Side-chain swaps in a minibinder against a heavy metal-responsive transcriptional regulator

The target was a heavy metal-responsive transcriptional regulator from Enterobacterales, possibly a single domain of it: MFRIGELAKLADVTPDTIRYYEKQQMMDHEIRTEGGFRLYSDNDLQRLKFIRHARQLGFTLESIRELLSIRIDPEHHTCQESKSIVQARLSEVEARIQELQIMQRSLQKLNDACCGSAHSSVYCSILEALEQGASSAPSGH

The starting binder was a 66-residue miniprotein: SELSDRILERLREELSKVYYARLAARAAENGGTLSDRDYNEVDDEHDPFFFPVMDRAEAILDRLEQ

Structure prediction before any mutation:
Amino acid sequence: MFRIGELAKLADVTPDTIRYYEKQQMMDHEIRTEGGFRLYSDNDLQRLKFIRHARQLGFTLESIRELLSIRIDPEHHTCQESKSIVQARLSEVEARIQELQIMQRSLQKLNDACCGSAHSSVYCSILEALEQGASSAPSGH
Amino acid sequence: SELSDRILERLREELSKVYYARLAARAAENGGTLSDRDYNEVDDEHDPFFFPVMDRAEAILDRLEQ
């Protein structure tokens, strides 16, 4: 059995994260002692690690709540339900990769436009290209 | 939303510093150790502070996402 501080350390989260997950009905403590503080089991630790790993992959708490309901009661859920949640997150990640690739290509063009010399910044082609973009879009930024 | 969840995570990190400060203050009052009663009293002190802050933050973030 673990106190909230011990559980937090083992799962590499803050104690208030555990409190918040209890508020969100994603965690529950097993008992309160005669002194009244919360105790958590090894099963609680595994659940908390599951939540933490899903957060690291960028799942929202709502999606994690859905994944937890499947994990707790697998006989009443299909594998397709979990797959659908993961597919939605994967699509978001793929869209972000495409956005970053566009940004990368734009930065590459700016980098290639500058010779990288020790010449004065007054004639820097990177700064000129950025200023021209701002100047040539008078109705917006 | 993922952004809202990240903002709430950062808030909880800062609020946990208050929790640990409360534990340290209680330990100093009691000669450097914490009993089971001390932990419960710190939790009972911290929860009424923590949960309203999170409720308010959630309400603000929900409004901004509309």
């Amino acid at each position: 059995m673990f106190r909230i501080g011990e559980l937090a350390k083992l799962a590499d989260v803050t104690p208030d994260t555990i409190r918040y997950y209890e508020k969100q009905q994603m965690m529950d403590h097993e008992i309160r002692t005669e002194g009244g503080f919360r105790l958590y089991s090894d099963n609680d630790l595994q659940r908390l690690k599951f939540i933490r790993h899903a957060r690291q992959l960028g799942f929202t708490l709502e999606s994690i709540r859905e994944l937890l309901s499947i994990r707790i009661d697998p006989e009443h859920h299909t594998c397709q339900e979990s797959k659908s949640i993961v597919q939605a997150r994967l699509s978001e990640v793929e869209a972000r990769i495409q956005e970053l690739q566009i940004m990368q290509r734009s930065l590459q063009k700016l980098n290639d436009a500058c010779c990288g010399s020790a010449h004065s910044s007054v004639y820097c082609s990177i700064l000129e290209a950025l200023e021209q973009g701002a100047s040539s879009a008078p109705s917006g930024h | 939303s993922e952004l809202s969840d990240r903002i709430l995570e950062r808030l909880r990190e800062e609020l946990s510093k208050v929790y640990y400060a409360r534990l340290a203050a209680r330990a100093a009052e009691n000669g450097g150790t914490l009993s089971d009663r001390d932990y419960n009293e710190v939790d009972d002190e911290h929860d009424p502070f923590f949960f309203p802050v999170m409720d308010r933050a959630e309400a603000i973030l929900d409004r901004l996402e509309q």

All structures and binding outcomes below are computational predictions, and none was measured.

1. Y20P sharply reduced predicted binding relative to the parent sequence, meaning the best design so far. The binder's Y20, in the first helix, had rested against target P15, and with proline there the model found no reliable way to dock the binder. Proline lacks the backbone NH that a helix needs for hydrogen bonding, so a distorted helix may have mattered more than the missing ring. The swap was dropped.

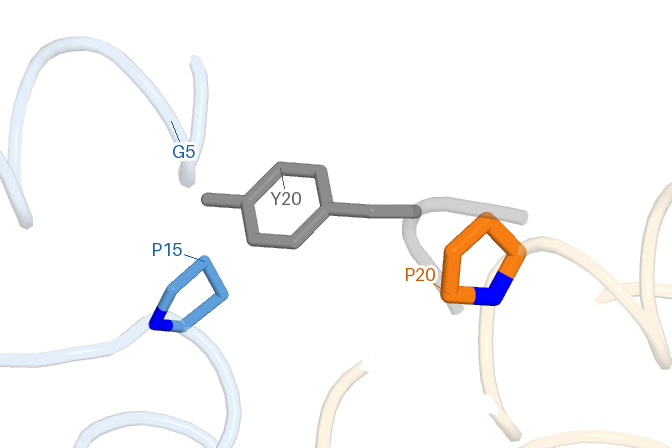
Binder swap Y20P beside target G5 and P15, with the old side chain in gray, the new one in orange and target residues in blue. Here and below, any dashes link polar atoms that lie close in one sampled model; some don't hold up in repeat predictions, and the text doesn't count them.

2. With Y39D, the modelled interface deteriorated badly. Y39, in the binder's second helix, had lain against target R3, and the variant had no dependable docked position. Aspartate might seem a natural partner for arginine, but it is short and cannot offer the broad face of an aromatic ring, which was probably what this spot needed. The tyrosine stayed.

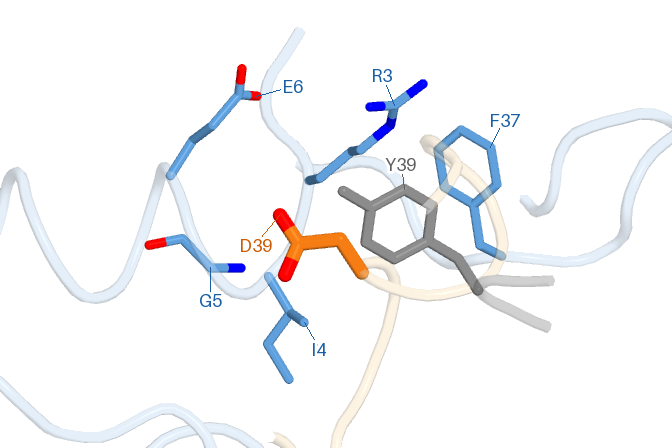
Y39D, with the variant laid onto the earlier design's pose, near target R3, I4, G5, E6 and F37.

3. R12N improved predicted binding. In the binder's first helix, R12 had leaned on target D16 and Y20, whereas the asparagine sat against target D16 and T17. Binder S16 also gave up a hydrogen bond to target D16. Despite the nearby acid, the arginine had formed no salt bridge, so a shorter side chain may simply have fitted this helical surface more comfortably. This variant became the parent sequence.

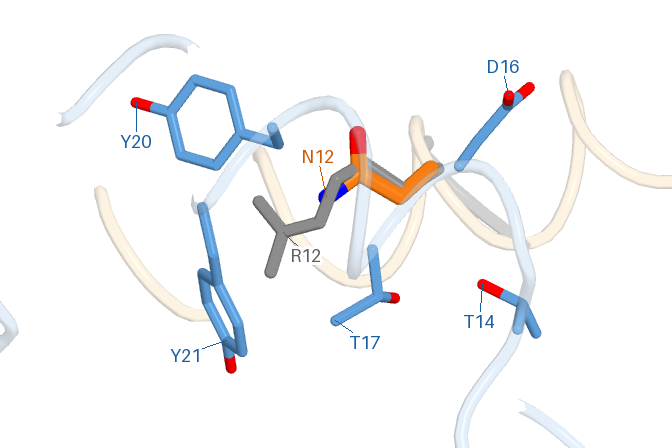
R12N among target T14, D16, T17, Y20 and Y21.

4. Computed binding went down steeply with R56A. Neither arginine nor alanine at this position in the binder's second helix had a lasting contact with the target, and the only loss at the interface was binder N12's contact with target T17. The contacts did not explain a drop of this size, and the swap was discarded.

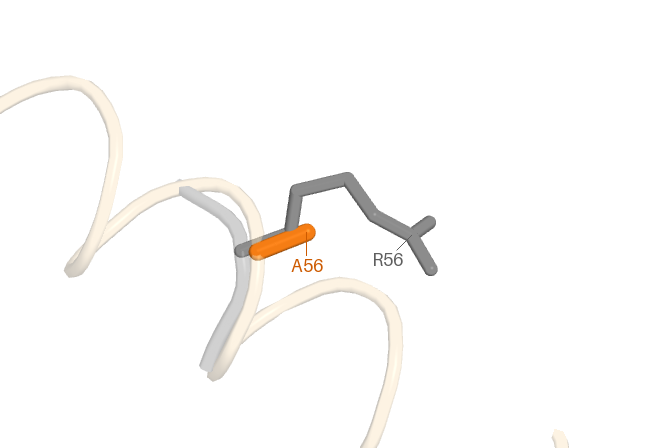
R56A, with no target residue close enough to be drawn.

5. E2D+A24R+F51D ranked better. Near the binder's N-terminus, D2 kept the salt bridge that E2 had made with target R55, though it no longer touched target G58. Binder position 24 stayed clear of the target. In the second helix, F51 had rested on target R19 and K23, and D51 instead formed a salt bridge with K23. Binder E58 lost its own bridge to that lysine, while binder N12, L15 and M54 gained contacts with target Y20, D16 and K23, respectively. An acid plausibly suited this basic patch better than a phenyl ring, but no swap was tested alone. All three went into the parent sequence.

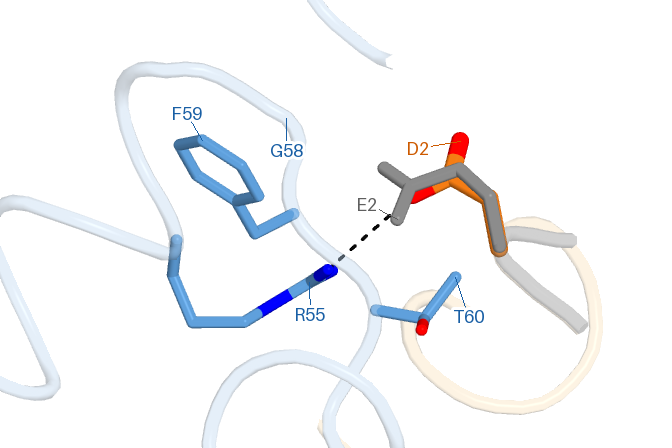
E2D next to target R55, G58, F59 and T60.

6. L15I+D44A+D55N was much less likely to bind, by the model. Binder I15 touched target D16 as the leucine had, and position 44 had no stable target contact in either form. In the second helix, binder D55's salt bridge to target K23 became a hydrogen bond from neutral N55, and binder D51 lost its bridge to K23 too. Binder S16 gained contact and a hydrogen bond with target D16. Weaker charge pairing around the lysine was a reasonable suspect, although the other swaps could have contributed. None was kept.

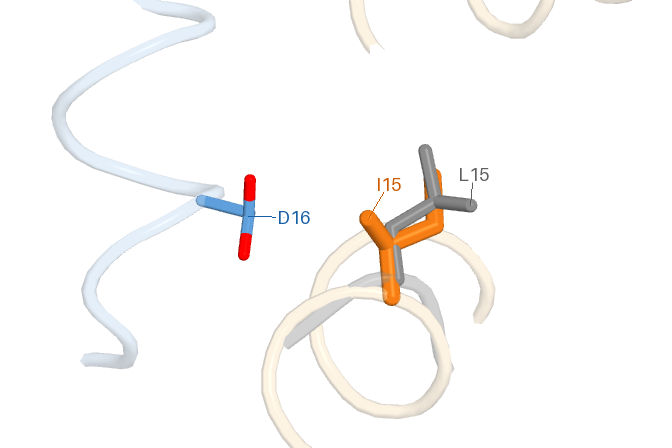
L15I beside target D16.

7. For L8V+S16I+D43E, predicted binding was greatly reduced, and no trustworthy complex emerged. In the parent sequence, binder L8 lay on target Y20, binder S16 hydrogen-bonded with target T14 and D16, and binder D43 paired with target R19. Valine shortens the reach of leucine, isoleucine replaces a small hydroxyl with a bulky branch, and glutamate moves the charge farther out. Any of these could have spoiled the fit, so the parent sequence was retained with no single cause identified.

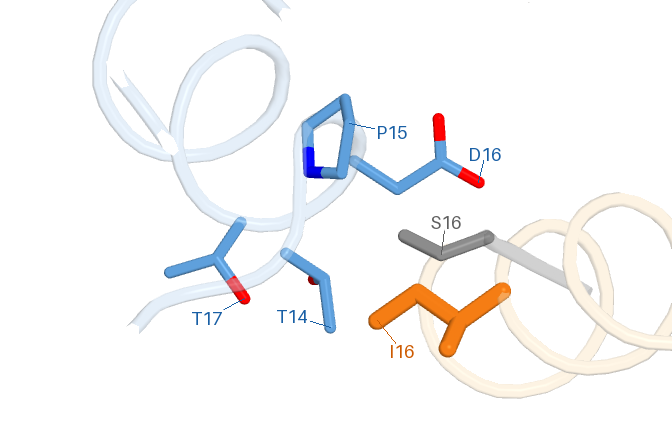
S16I facing target T14, P15, D16 and T17.

8. E9M+D44K+F50Y ranked far worse, and the model could not place the binder with confidence. Methionine removed the charge with which binder E9 had bridged to target R55. Binder F50 had nestled among target D16, R19 and Y20, where an added hydroxyl may have lacked room. D44 had no regular target partner, but lysine made the binder less negative toward a site rich in basic residues. These possibilities could not be separated, and all three swaps were dropped.

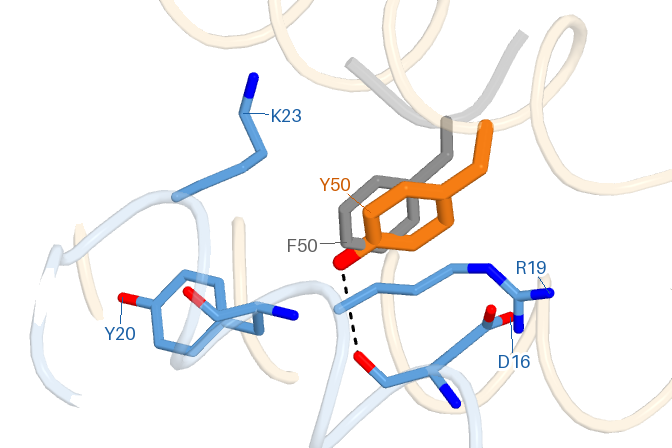
F50Y amid target D16, R19, Y20 and K23.

9. D47Q lowered computed binding. From the binder's second helix, D47 had formed salt bridges with target R19 and R38, while the neutral glutamine merely rested against R19. The binder also shifted. Its D2 lost the bridge to target R55, and its D5 lost a hydrogen bond to the backbone of target L61. Binder N12 traded packing for a hydrogen bond with target T17, and binder Y19 and Y20 picked up contacts with target T14. The negative charge between the arginines seemed to help hold the binder in register, and D47 was kept.

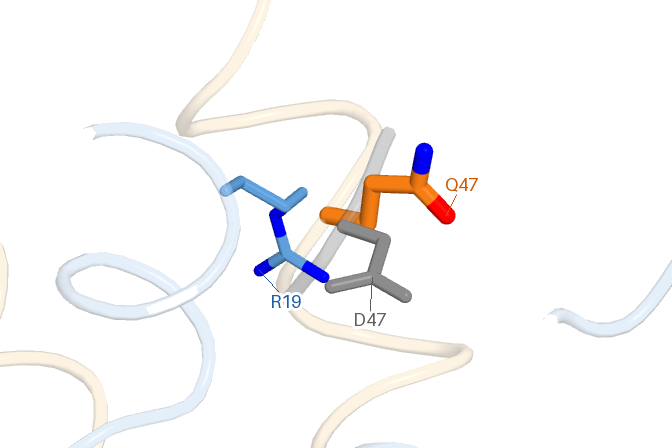
D47Q near target R19, with the old binder laid onto the new pose.

10. The modelled interface deteriorated markedly with D2E+L3E+N12R, which undid two earlier swaps. Binder E2 only grazed target G58 and T60, without D2's salt bridge to target R55, and position 3 stayed off the interface. Binder R12 touched target D16 and Y20 but no longer T17. Elsewhere, binder L8 came away from target Y20, L15 from target D16, and D51 from its pairing with target K23. This was consistent with arginine being too large at position 12, though the variant did not isolate that effect. The parent sequence stood.

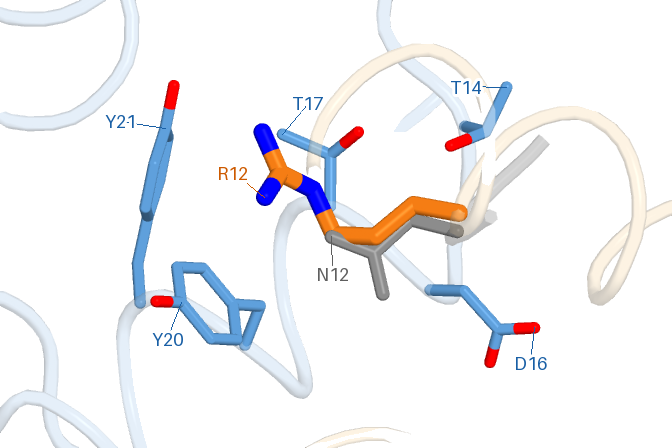
N12R alongside target T14, D16, T17, Y20 and Y21.

11. D55Q ranked worse. The binder's glutamine only brushed target K23, where the aspartate had made a salt bridge, and binder D51's bridge to the same lysine disappeared as well. This echoed the asparagine in variant 6, now without other swaps to confuse the reading. The acids one helical turn apart appeared to hold the lysine jointly, so D55 remained.

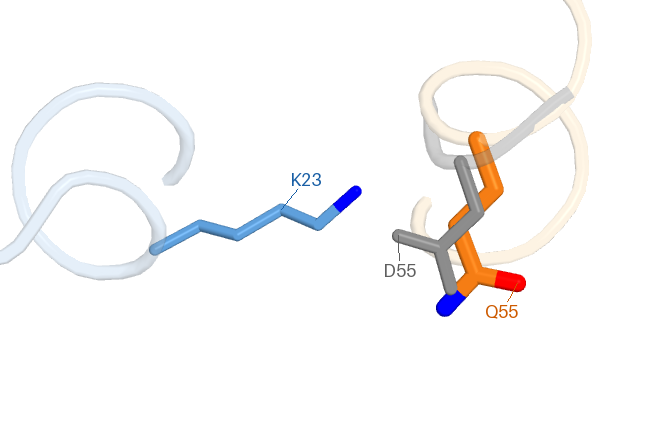
D55Q beside target K23.

12. N12A made the design more likely to bind, by the model. Binder N12 had touched target D16, T17 and Y20, and the alanine touched only D16. Farther along the same helix, binder D2 gained contact with target T60, R6 with target R55, and E9 with target Y20. Binder D5 lost its hydrogen bond to the backbone of target L61, E58 its hydrogen bond to target Y20, and L15 its contact with target D16. Alanine is small and favors helices, so it may have let the first helix settle better against the target. It was carried into the parent sequence.

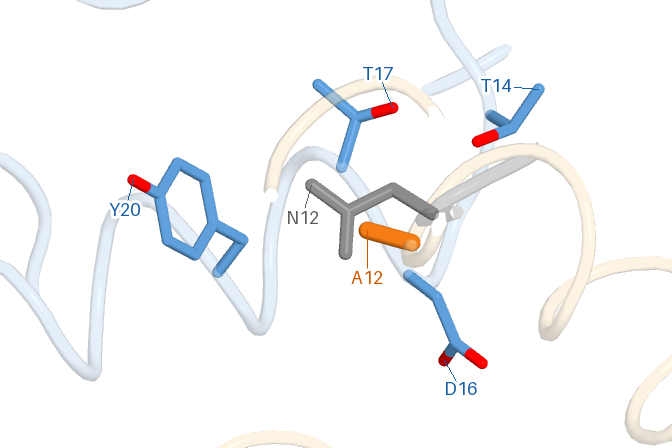
N12A opposite target T14, D16, T17 and Y20.

13. Predicted binding was essentially unchanged by Y20E. The binder's glutamate made only glancing contact with target P15, on which the tyrosine had rested, and binder S16 gained contact with target D16. The ring therefore looked dispensable, supporting the idea that proline in variant 1 had disturbed the backbone. With no gain, the swap was not adopted.

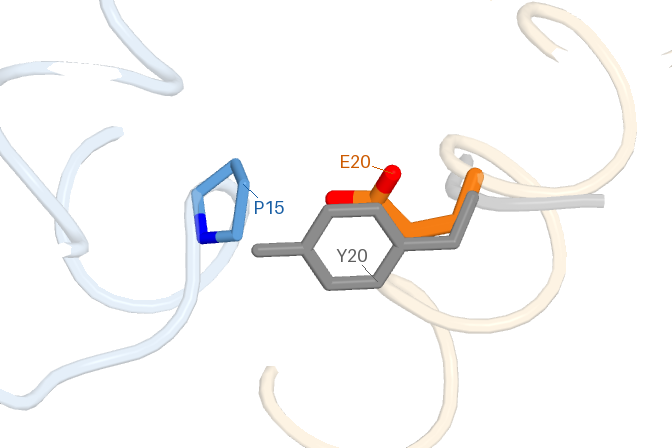
Y20E next to target P15.

14. With D5G+N40D+D55E, computed binding went down a long way. Binder D5 had lain against target L61, whereas G5 made a backbone hydrogen bond to target Y20. Binder D40 kept the asparagine's contact with target F37 and added a salt bridge to target R3, and binder E55 still paired with target K23. Binder A12 gained contact with target Y20, but binder D2 and R6 both lost hold of target R55, and binder Y19 left target I4. Glycine may have loosened the start of the first helix, though it was never tested alone. Despite the new salt bridge, the set was dropped.

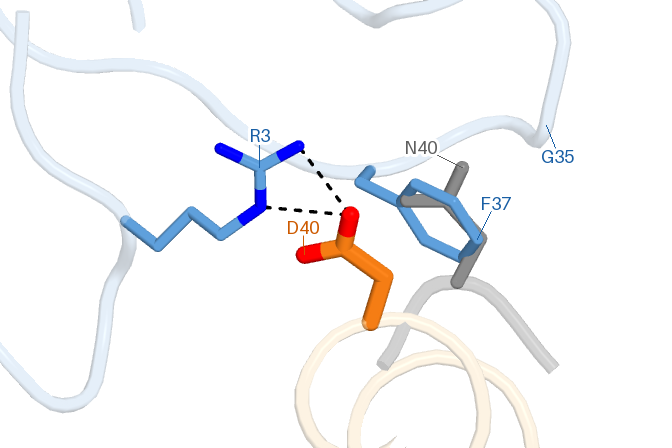
N40D near target R3, G35 and F37.

15. R37E ranked about level with the parent sequence. This position in the binder's second helix had no persistent target contact with either charge, which probably explained why the reversal mattered so little. The swap was not carried forward.

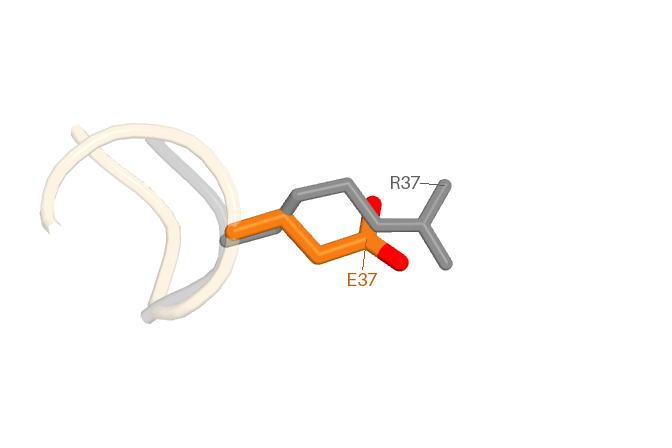
R37E, with no target residue near enough to be shown.

16. K17Y+P48E+R56A left predicted binding about where it was. None of these binder positions engaged the target consistently before or after. Binder A12 gained contact with target Y20 and S16 with target D16, while binder R6 lost contact with target R55. R56A had been very costly in variant 4, so its effect may have depended on the surrounding sequence, although the contacts did not show how. The parent sequence was kept.

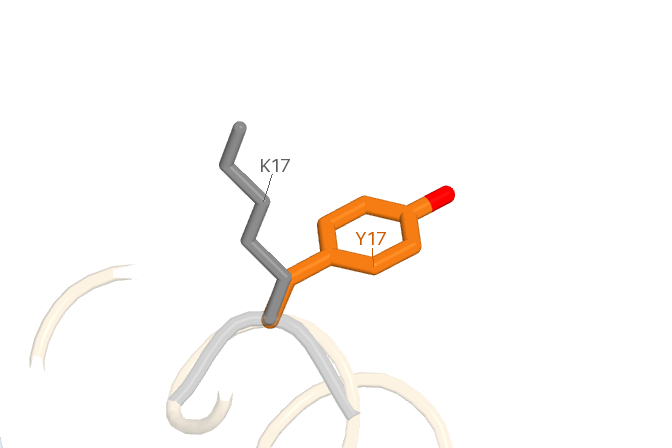
K17Y, with no target residue within drawing range.

The best design was variant 12, carrying E2D+R12A+A24R+F51D relative to the start. It ranked far better than the starting binder, and its interface was predicted with confidence: SDLSDRILERLAEELSKVYYARLRARAAENGGTLSDRDYNEVDDEHDPFFDPVMDRAEAILDRLEQ

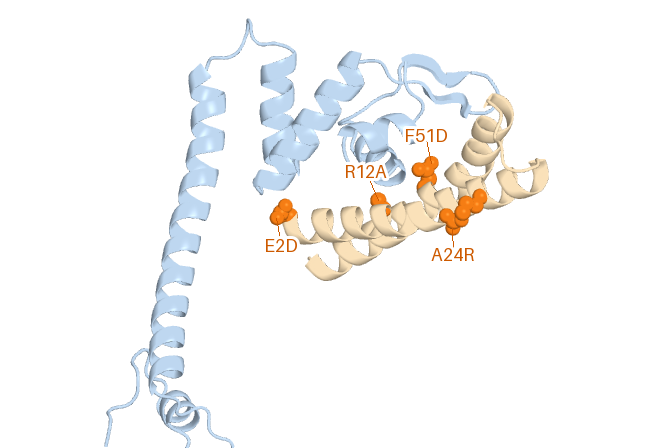
The whole final complex, with the target in pale blue, the binder in pale orange and the side chains that differ from the start as orange spheres.

Overall, the predictions favored a binder that met the target's basic residues with well-placed acids. In the second helix, these were D43 and D47 against target R19, with D47 also reaching target R38, and D51 and D55 against target K23. In the first helix, D2 and E9 paired with target R55. Single swaps supported the need for charge at binder positions 47 and 55, while the evidence for the other acids came from contacts and combined swaps.

The predictions also favored a small residue at binder position 12, facing target D16, with alanine ahead of asparagine and asparagine ahead of arginine. Tyrosine at binder position 39, against target R3, was much preferred to aspartate. The best model further used binder S16 and H46 to hydrogen-bond around target T14 and D16, Y19 to cover target I4, P15 and R19, and L8, F50 and M54 to surround target Y20, although none of these was varied alone. Binder positions 20 and 37 tolerated glutamate. The changes to avoid, by the model, were neutral amides at binder positions 47 and 55, bulk at 12, aspartate at 39, and proline, or possibly glycine, within the first helix.